Target, the cytoplasmic chaperone TorD from Psychrobacter: MREIDKLLSPLEALQKAVETAGGQTELAKSIDPNQEKLKQQNIWNWLNRDKKTSAKWVVKVSQATGVSCHELRPDIFPEPANDPSNQQDLA

Starting binder, a nanobody (VHH): EVQLVESGGGLVQAGGSLRLSCAASGFTVSNNNMYWYRQAPGKEREWVAAIIISGITNYADSVKGRFTISRDNSKNTVYLQMNSLKPEDTAVYYCNVLARIGGGRSRDYWGQGTQVTVSS

Folding the sequences together gives this model.
């Protein structure tokens, strides 16, 4: 296997994040345990309608799952080194 | 370089068990979320299980209660214990990592796959 610099599409990154959390409901609960502001239906809409993670929630999705903001929304976080989610990977 | 090598597949009767192994090199399995996927003939690849950095495990509904993902950090290896196998579980099984490579970047790596065939 050659190492190739490979990025997932925004949709693929979101799907990875959902899988990491164990499902759409589980992702919503990991971010908003009372599910007052973020519910399974919101995540379903991101997957099926928007084809990308909501800009409002992308940082929290990244924190909950370890999928970087750059991979989830490269249009918002085009430089991986400046991605807020990378505070976990950098001192 | 990152490598993932799956093993342990084979032919098994329905109701039987298999344990798949994924030997990893070029990164530390405990520092990354690790995944199993499978692809049956004529179908799209589907997610099966994940073990996240913290050790929490998650499963697709179709395998919950029958499959267990685990890791052995001393061997840098991830496992998929598959019990109560059904013909519907017949597929090529792939180990996968979205490996953290520093600087906020991750790369998606796949093994070559191991065939699991469940006969009725």

Residues are numbered sequentially along each chain, without an antibody numbering scheme. All structures and binding changes here come from computation rather than measurement.

The site centres on the target's helical Lys16, Glu19 and Thr20, with the hydrophobic loop residues Leu8 and Val67 nearby. The binder's Tyr35, Tyr37 and Trp47 meet the helix, while its long CDR3 loop reaches the target's Asp5, Glu71 and Pro80. Each trial mutates the template, meaning the best design so far, and is compared with it.

## Trial 1: N58R+L98P

The way I see it, N58R+L98P is a large loss for predicted binding. In the template, framework Asn58 hydrogen-bonds to the backbone of target Thr20, and CDR3 Leu98 rests against target Leu8, Val67 and Glu71. The variant cannot be placed reliably on the target. Arginine may be too long, or proline may distort the base of CDR3. Neither is kept.

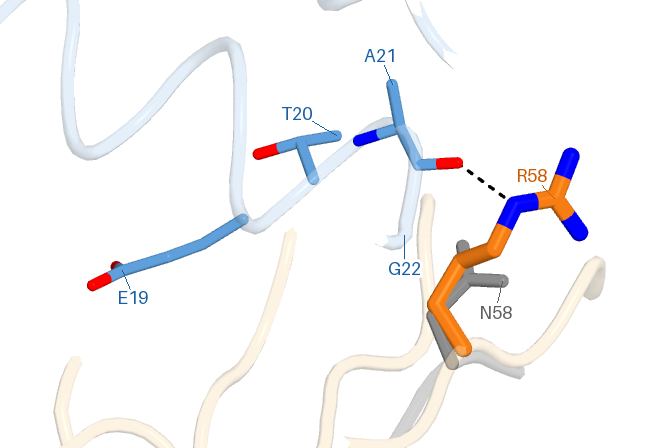
N58R beside target Glu19, Thr20, Ala21 and Gly22, with the old side chain gray, the new one orange and the target's residues blue. Dashes in these pictures mark polar contacts in a single prediction; the description keeps to bonds found in a majority of the models.

## Trial 2: Y35W+Y109F

With Y35W+Y109F, modelled binding comes out weaker than for the template, which stays. In CDR1, Trp35 retains tyrosine's contact with target Lys16 and a hydrogen bond to Thr20, but loses the packing against Thr20. CDR3 position 109 only grazes the target either way. The binder shifts and its Asn58 leaves target Ala21, perhaps to accommodate the larger ring.

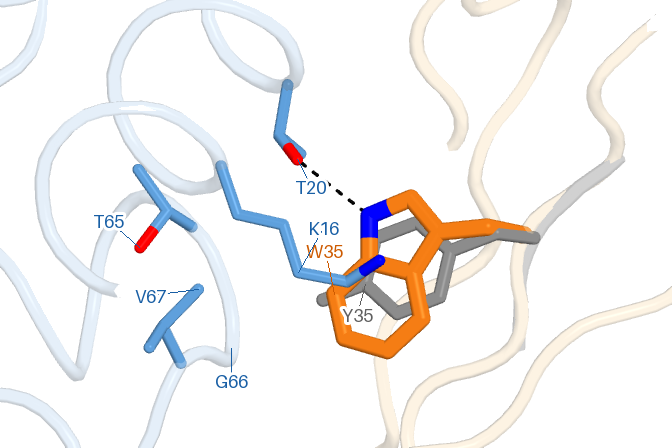
Y35W near target Lys16 and Thr20, with the old binder laid onto the new pose.

## Trial 3: N33H+S106Q+R107I

N33H+S106Q+R107I probably improves binding, according to the prediction. In CDR1, His33 keeps asparagine's hydrogen bond to the backbone of target Thr65 and adds contact with Thr20. In CDR3, Ser106 hardly reaches the target, whereas the longer Gln106 hydrogen-bonds to the backbone of target Gly66 and Ser68, and its own backbone bonds to Glu71. Ile107 trades arginine's salt bridge with target Asp5 for contact with Leu7.

The binder's Arg100 and Arg105 also gain hydrogen bonds, to target Asn86 and His70 respectively. Glutamine's amide suits exposed backbone, but this trial cannot divide the credit. All three mutations enter the template.

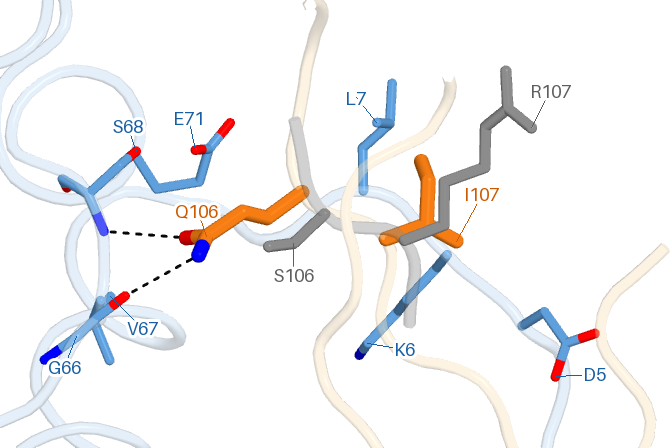
S106Q and R107I with target Asp5, Leu7, Gly66, Ser68 and Glu71.

## Trial 4: N58G+L98I+Y109L

Due to N58G+L98I+Y109L, the predicted interaction is severely undermined. The template's Asn58 bonds to the backbone of target Thr20, its Leu98 meets target Leu8, Lys16 and Val67, and its Tyr109 lies against target Asp5. Glycine removes the amide, isoleucine branches closer to the backbone, and leucine replaces a flat ring. Any of these could explain why no dependable pose emerges, and all are dropped.

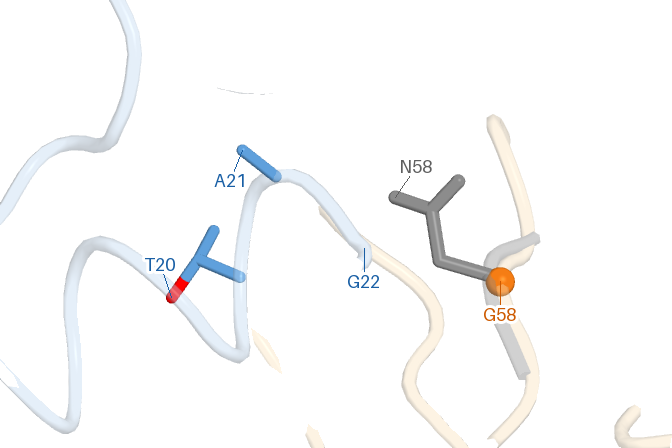
N58G near target Thr20, Ala21 and Gly22, with the variant laid onto the template's pose.

## Trial 5: Y35Q+L98W

As I read the prediction, Y35Q+L98W is a major loss for binding. The binder's Tyr35 and Leu98 both lean on target Lys16, and the variant has no trustworthy arrangement. Glutamine can hydrogen-bond but lacks tyrosine's broad face, while tryptophan may overfill the space by target Leu8 and Val67. The template is unchanged.

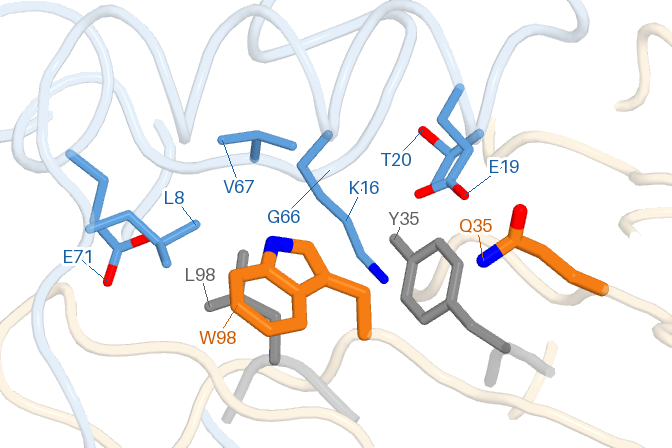
L98W and Y35Q among target Leu8, Lys16, Thr20 and Val67.

## Trial 6: Y35W+D108W

With Y35W+D108W, computed binding comes out far weaker than for the template. CDR3 Asp108 forms a salt bridge with target Lys16, touches Leu8 and pairs backbone to backbone with Lys6. Tryptophan replaces its charge with bulk, which may be why the complex no longer models convincingly, although Trp35 could contribute too. Both mutations are discarded.

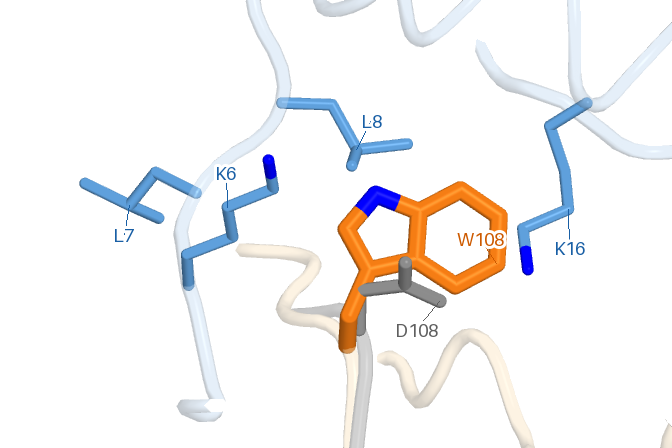
D108W near target Lys6, Leu8 and Lys16, with the variant laid onto the template's pose.

## Trial 7: I52L+G104L

I52L+G104L is predicted to improve binding. In CDR2, Ile52 only brushes target Thr20, whereas Leu52 settles against it. In CDR3, Leu104 reaches target Pro80 and Ala81, where glycine merely skims the proline. Both leucines plausibly cover small nonpolar surfaces, and both are carried forward.

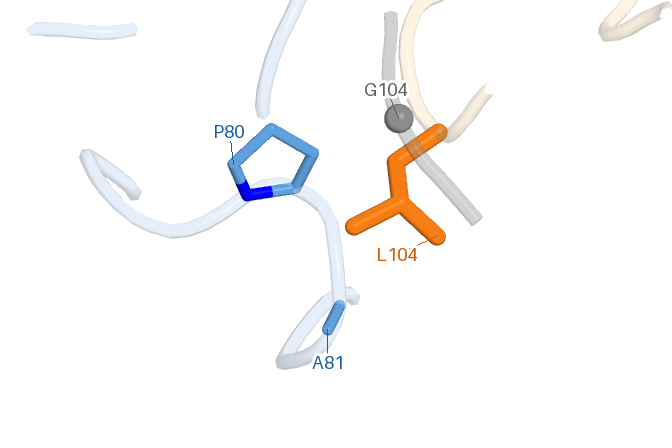
G104L beside target Pro80 and Ala81.

## Trial 8: S54N+L98F

Due to S54N+L98F, the modelled interaction is reinforced. CDR2 position 54 makes no lasting contact before or after. Phe98 meets the same target residues as leucine, Leu8, Lys16 and Val67, and its ring may fill that largely nonpolar space better. The backbone of binder Gln106 also bonds to target Glu71 in this model, and binder Ile107 gains contact with target Asp5. Phe98 is the likelier cause, though it is not tested alone. Both mutations join the template.

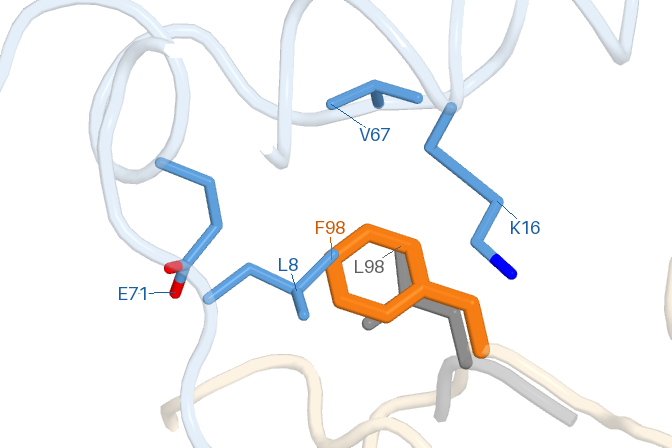
L98F among target Leu8, Lys16, Val67 and Glu71.

## Trial 9: T28S+Y35W+I107E

To my eye, T28S+Y35W+I107E is a loss for predicted binding. CDR1 position 28 stays off the interface. Trp35 lies against target Lys16 and Thr20 but lacks tyrosine's hydrogen bond. Glu107 touches target Lys6 instead of Met1 and Asp5, and binder Tyr109 also loses Asp5. The missing bond or repulsion from that aspartate could be responsible. The template stands.

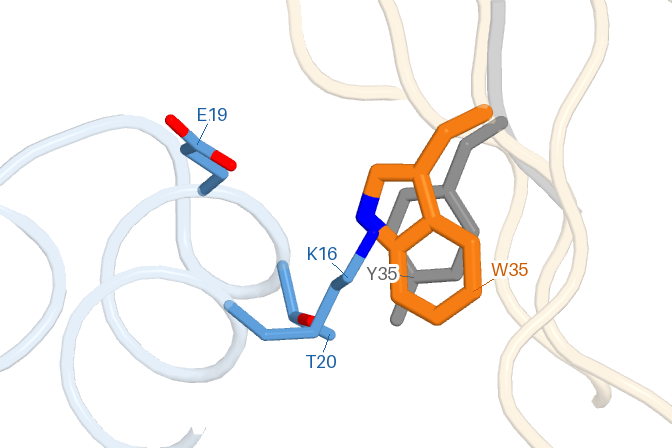
Y35W beside target Lys16, Glu19 and Thr20.

## Trial 10: N58F+D108S

With N58F+D108S, predicted binding comes out much weaker than for the template. Phenylalanine cannot reproduce Asn58's hydrogen bonds to the backbone of target Thr20 and Ala21, and serine cannot replace Asp108's salt bridge to target Lys16. Either loss could explain the lack of a credible pose, and neither mutation is retained.

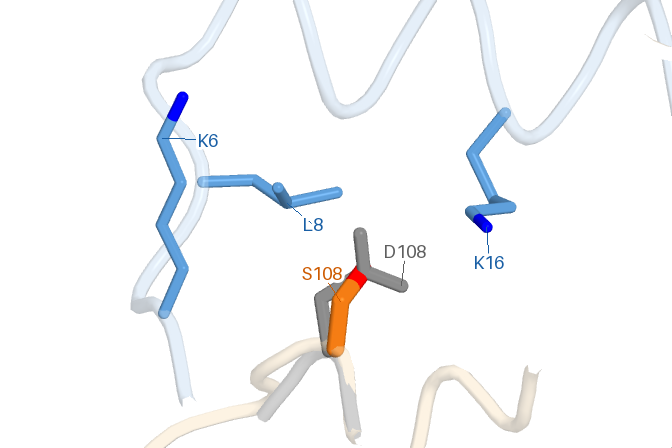
D108S near target Lys6, Leu8 and Lys16, with the variant laid onto the template's pose.

## Trial 11: H33N+I107R

H33N+I107R probably makes no difference to modelled binding. Both mutations restore starting residues. Asn33 keeps the bond to the backbone of target Thr65 but loses Thr20, and Arg107 lies against target Lys6 and Leu7 instead of Met1 and Asp5. This suggests that Gln106 supplies most of the gain in trial 3. The template keeps His33 and Ile107.

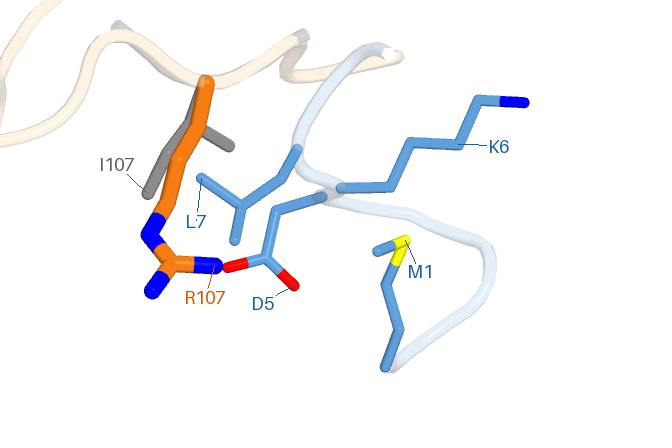
I107R with target Met1, Asp5, Lys6 and Leu7.

## Trial 12: N32H+L104G

Under N32H+L104G, the computed interaction is essentially undisturbed. CDR1 position 32 has no stable partner in either form. Leu104 now only skims target Pro80 and Ala81, so glycine gives up little. That hints that Leu52 is the more useful mutation of trial 7. The template stays as it is.

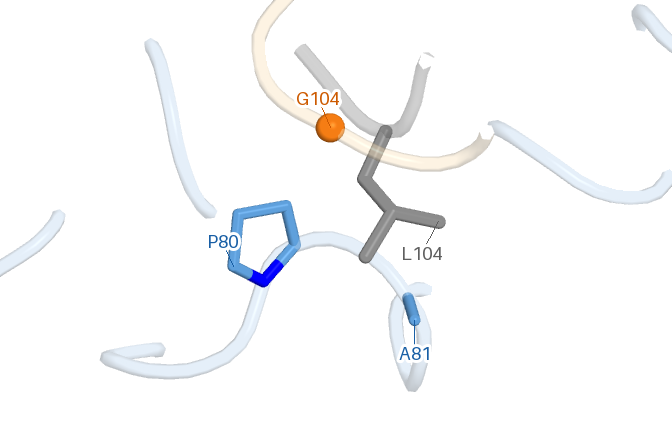
L104G beside target Pro80 and Ala81.

## Trial 13: A50V+D108F+Y109F

The way I see it, A50V+D108F+Y109F is a heavy loss for expected binding. In the template, CDR2 Ala50 grazes target Glu19, Asp108 pairs with target Lys16, and Tyr109 contacts target Asp5. The variant yields no reliable complex and is set aside. Losing the salt bridge is again a plausible cause, though the other mutations may add to it.

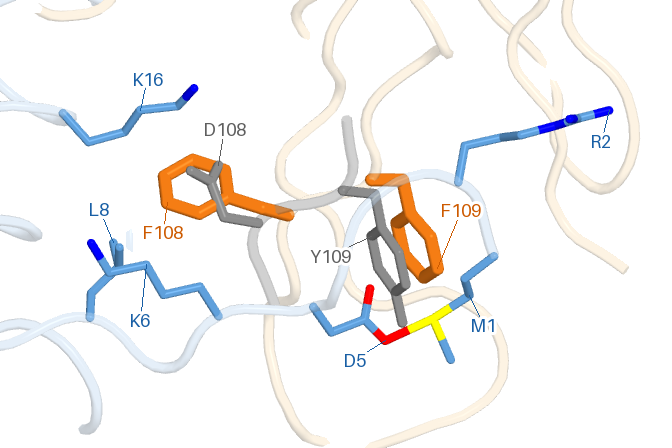
D108F and Y109F with target Asp5, Lys6, Leu8 and Lys16.

## Trial 14: H33N+F98M+A99I

H33N+F98M+A99I is expected to impair binding greatly. Its pose is too uncertain to show new contacts. Asn33 is tolerated in trial 11, so suspicion falls on CDR3. Flexible methionine may fit target Leu8, Lys16 and Val67 less well than Phe98. Ala99 has no steady target partner, but a bulky isoleucine there could reshape the loop. None is adopted.

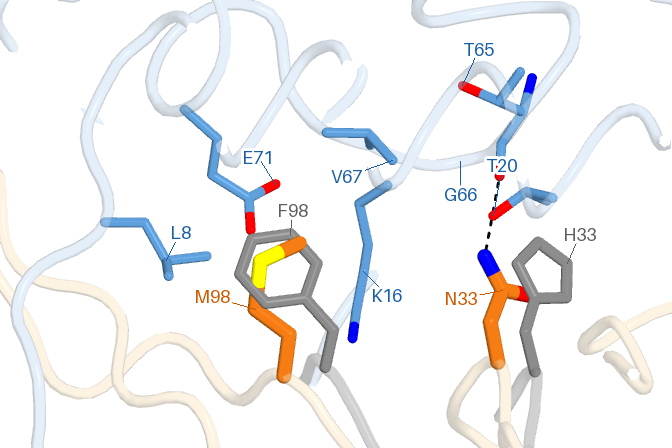
F98M and H33N with target Leu8, Lys16, Thr20, Thr65 and Val67.

## Trial 15: T28Y+Y109H

T28Y+Y109H leaves the predicted interaction largely undisturbed. Position 28 still does not engage the target. His109 keeps tyrosine's contact with target Asp5 and adds a hydrogen bond, while binder Ile107 gains target Lys6 and Leu7. However, binder Arg45 comes near the similarly charged Lys6, which may offset those gains. The template is retained.

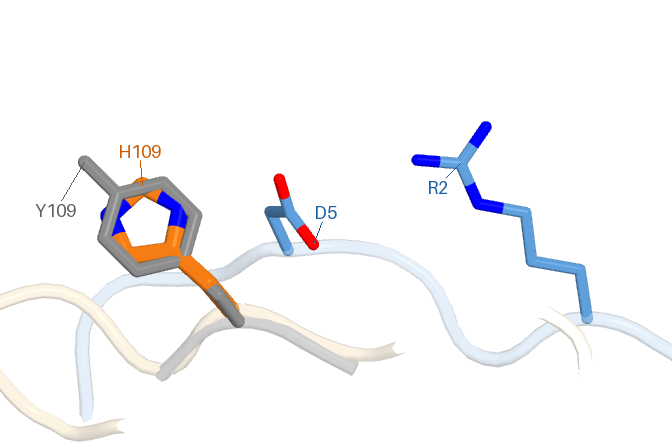
Y109H beside target Arg2 and Asp5.

## Trial 16: F27M+L52N+Y59I

Due to F27M+L52N+Y59I, the modelled interaction is badly undermined. Polar Asn52 loses leucine's contact with target Thr20, CDR2 Ile59 loses tyrosine's faint touch on target Gly22, and CDR1 position 27 stays out of contact. Binder Gln106 gains target Val67. These modest changes do not explain so large a drop; the replaced aromatic rings may support the binder's own fold. The mutations are rejected.

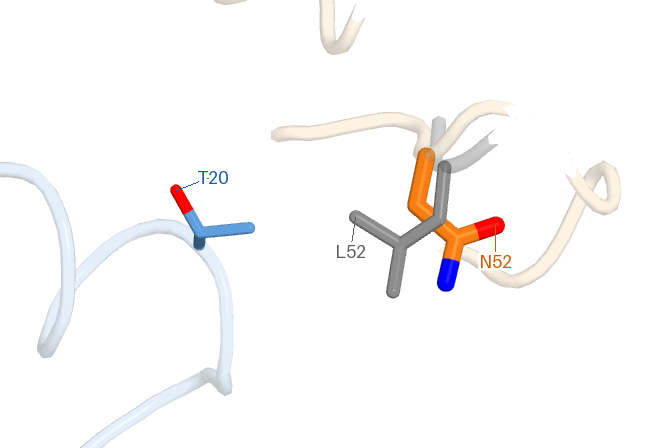
L52N beside target Thr20.

## The resulting design

The best design carries N33H+I52L+S54N+L98F+G104L+S106Q+R107I. It is predicted to bind far better than the start, with a confidently modelled interface.

Its sequence: EVQLVESGGGLVQAGGSLRLSCAASGFTVSNNHMYWYRQAPGKEREWVAAILINGITNYADSVKGRFTISRDNSKNTVYLQMNSLKPEDTAVYYCNVFARIGGLRQIDYWGQGTQVTVSS

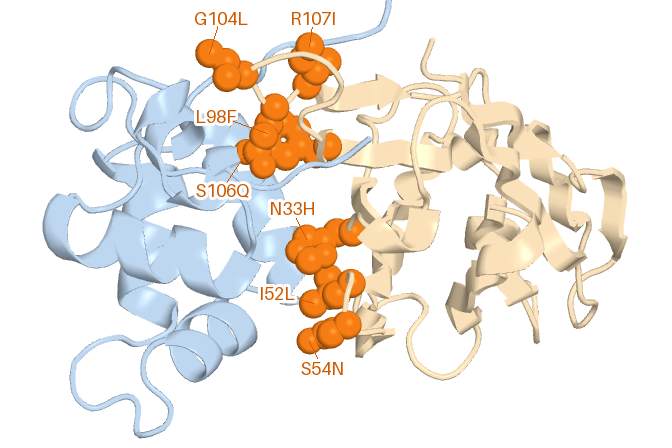
The whole final complex, with the target pale blue, the binder pale orange and the side chains that differ from the start as orange spheres.

## What this target wants

The predictions favor a binder that surrounds target Lys16, with an acid at binder position 108, hydrogen bonds from Tyr37 and Asn96, and the rings of Tyr35 and Phe98 alongside. Phe98 also covers target Leu8 and Val67. Around target Thr20, they favor the binder's nonpolar Leu52 and the hydroxyl of its Tyr35. Exposed target backbone appears to suit amides: binder Asn58 at Thr20 and Ala21, and binder Gln106 at Gly66 and Ser68.

Binder positions 28, 32, 33, 104, 107 and 109 tolerate some variation, and an extra contact there need not improve predicted binding. The changes to avoid are replacing Asp108, Asn58 or Tyr35, putting proline, isoleucine, methionine or tryptophan at 98, and possibly making 52 polar or 107 acidic. Each appears only alongside other mutations, so these cautions are inferences, firmest where the same position recurs in several predicted losses.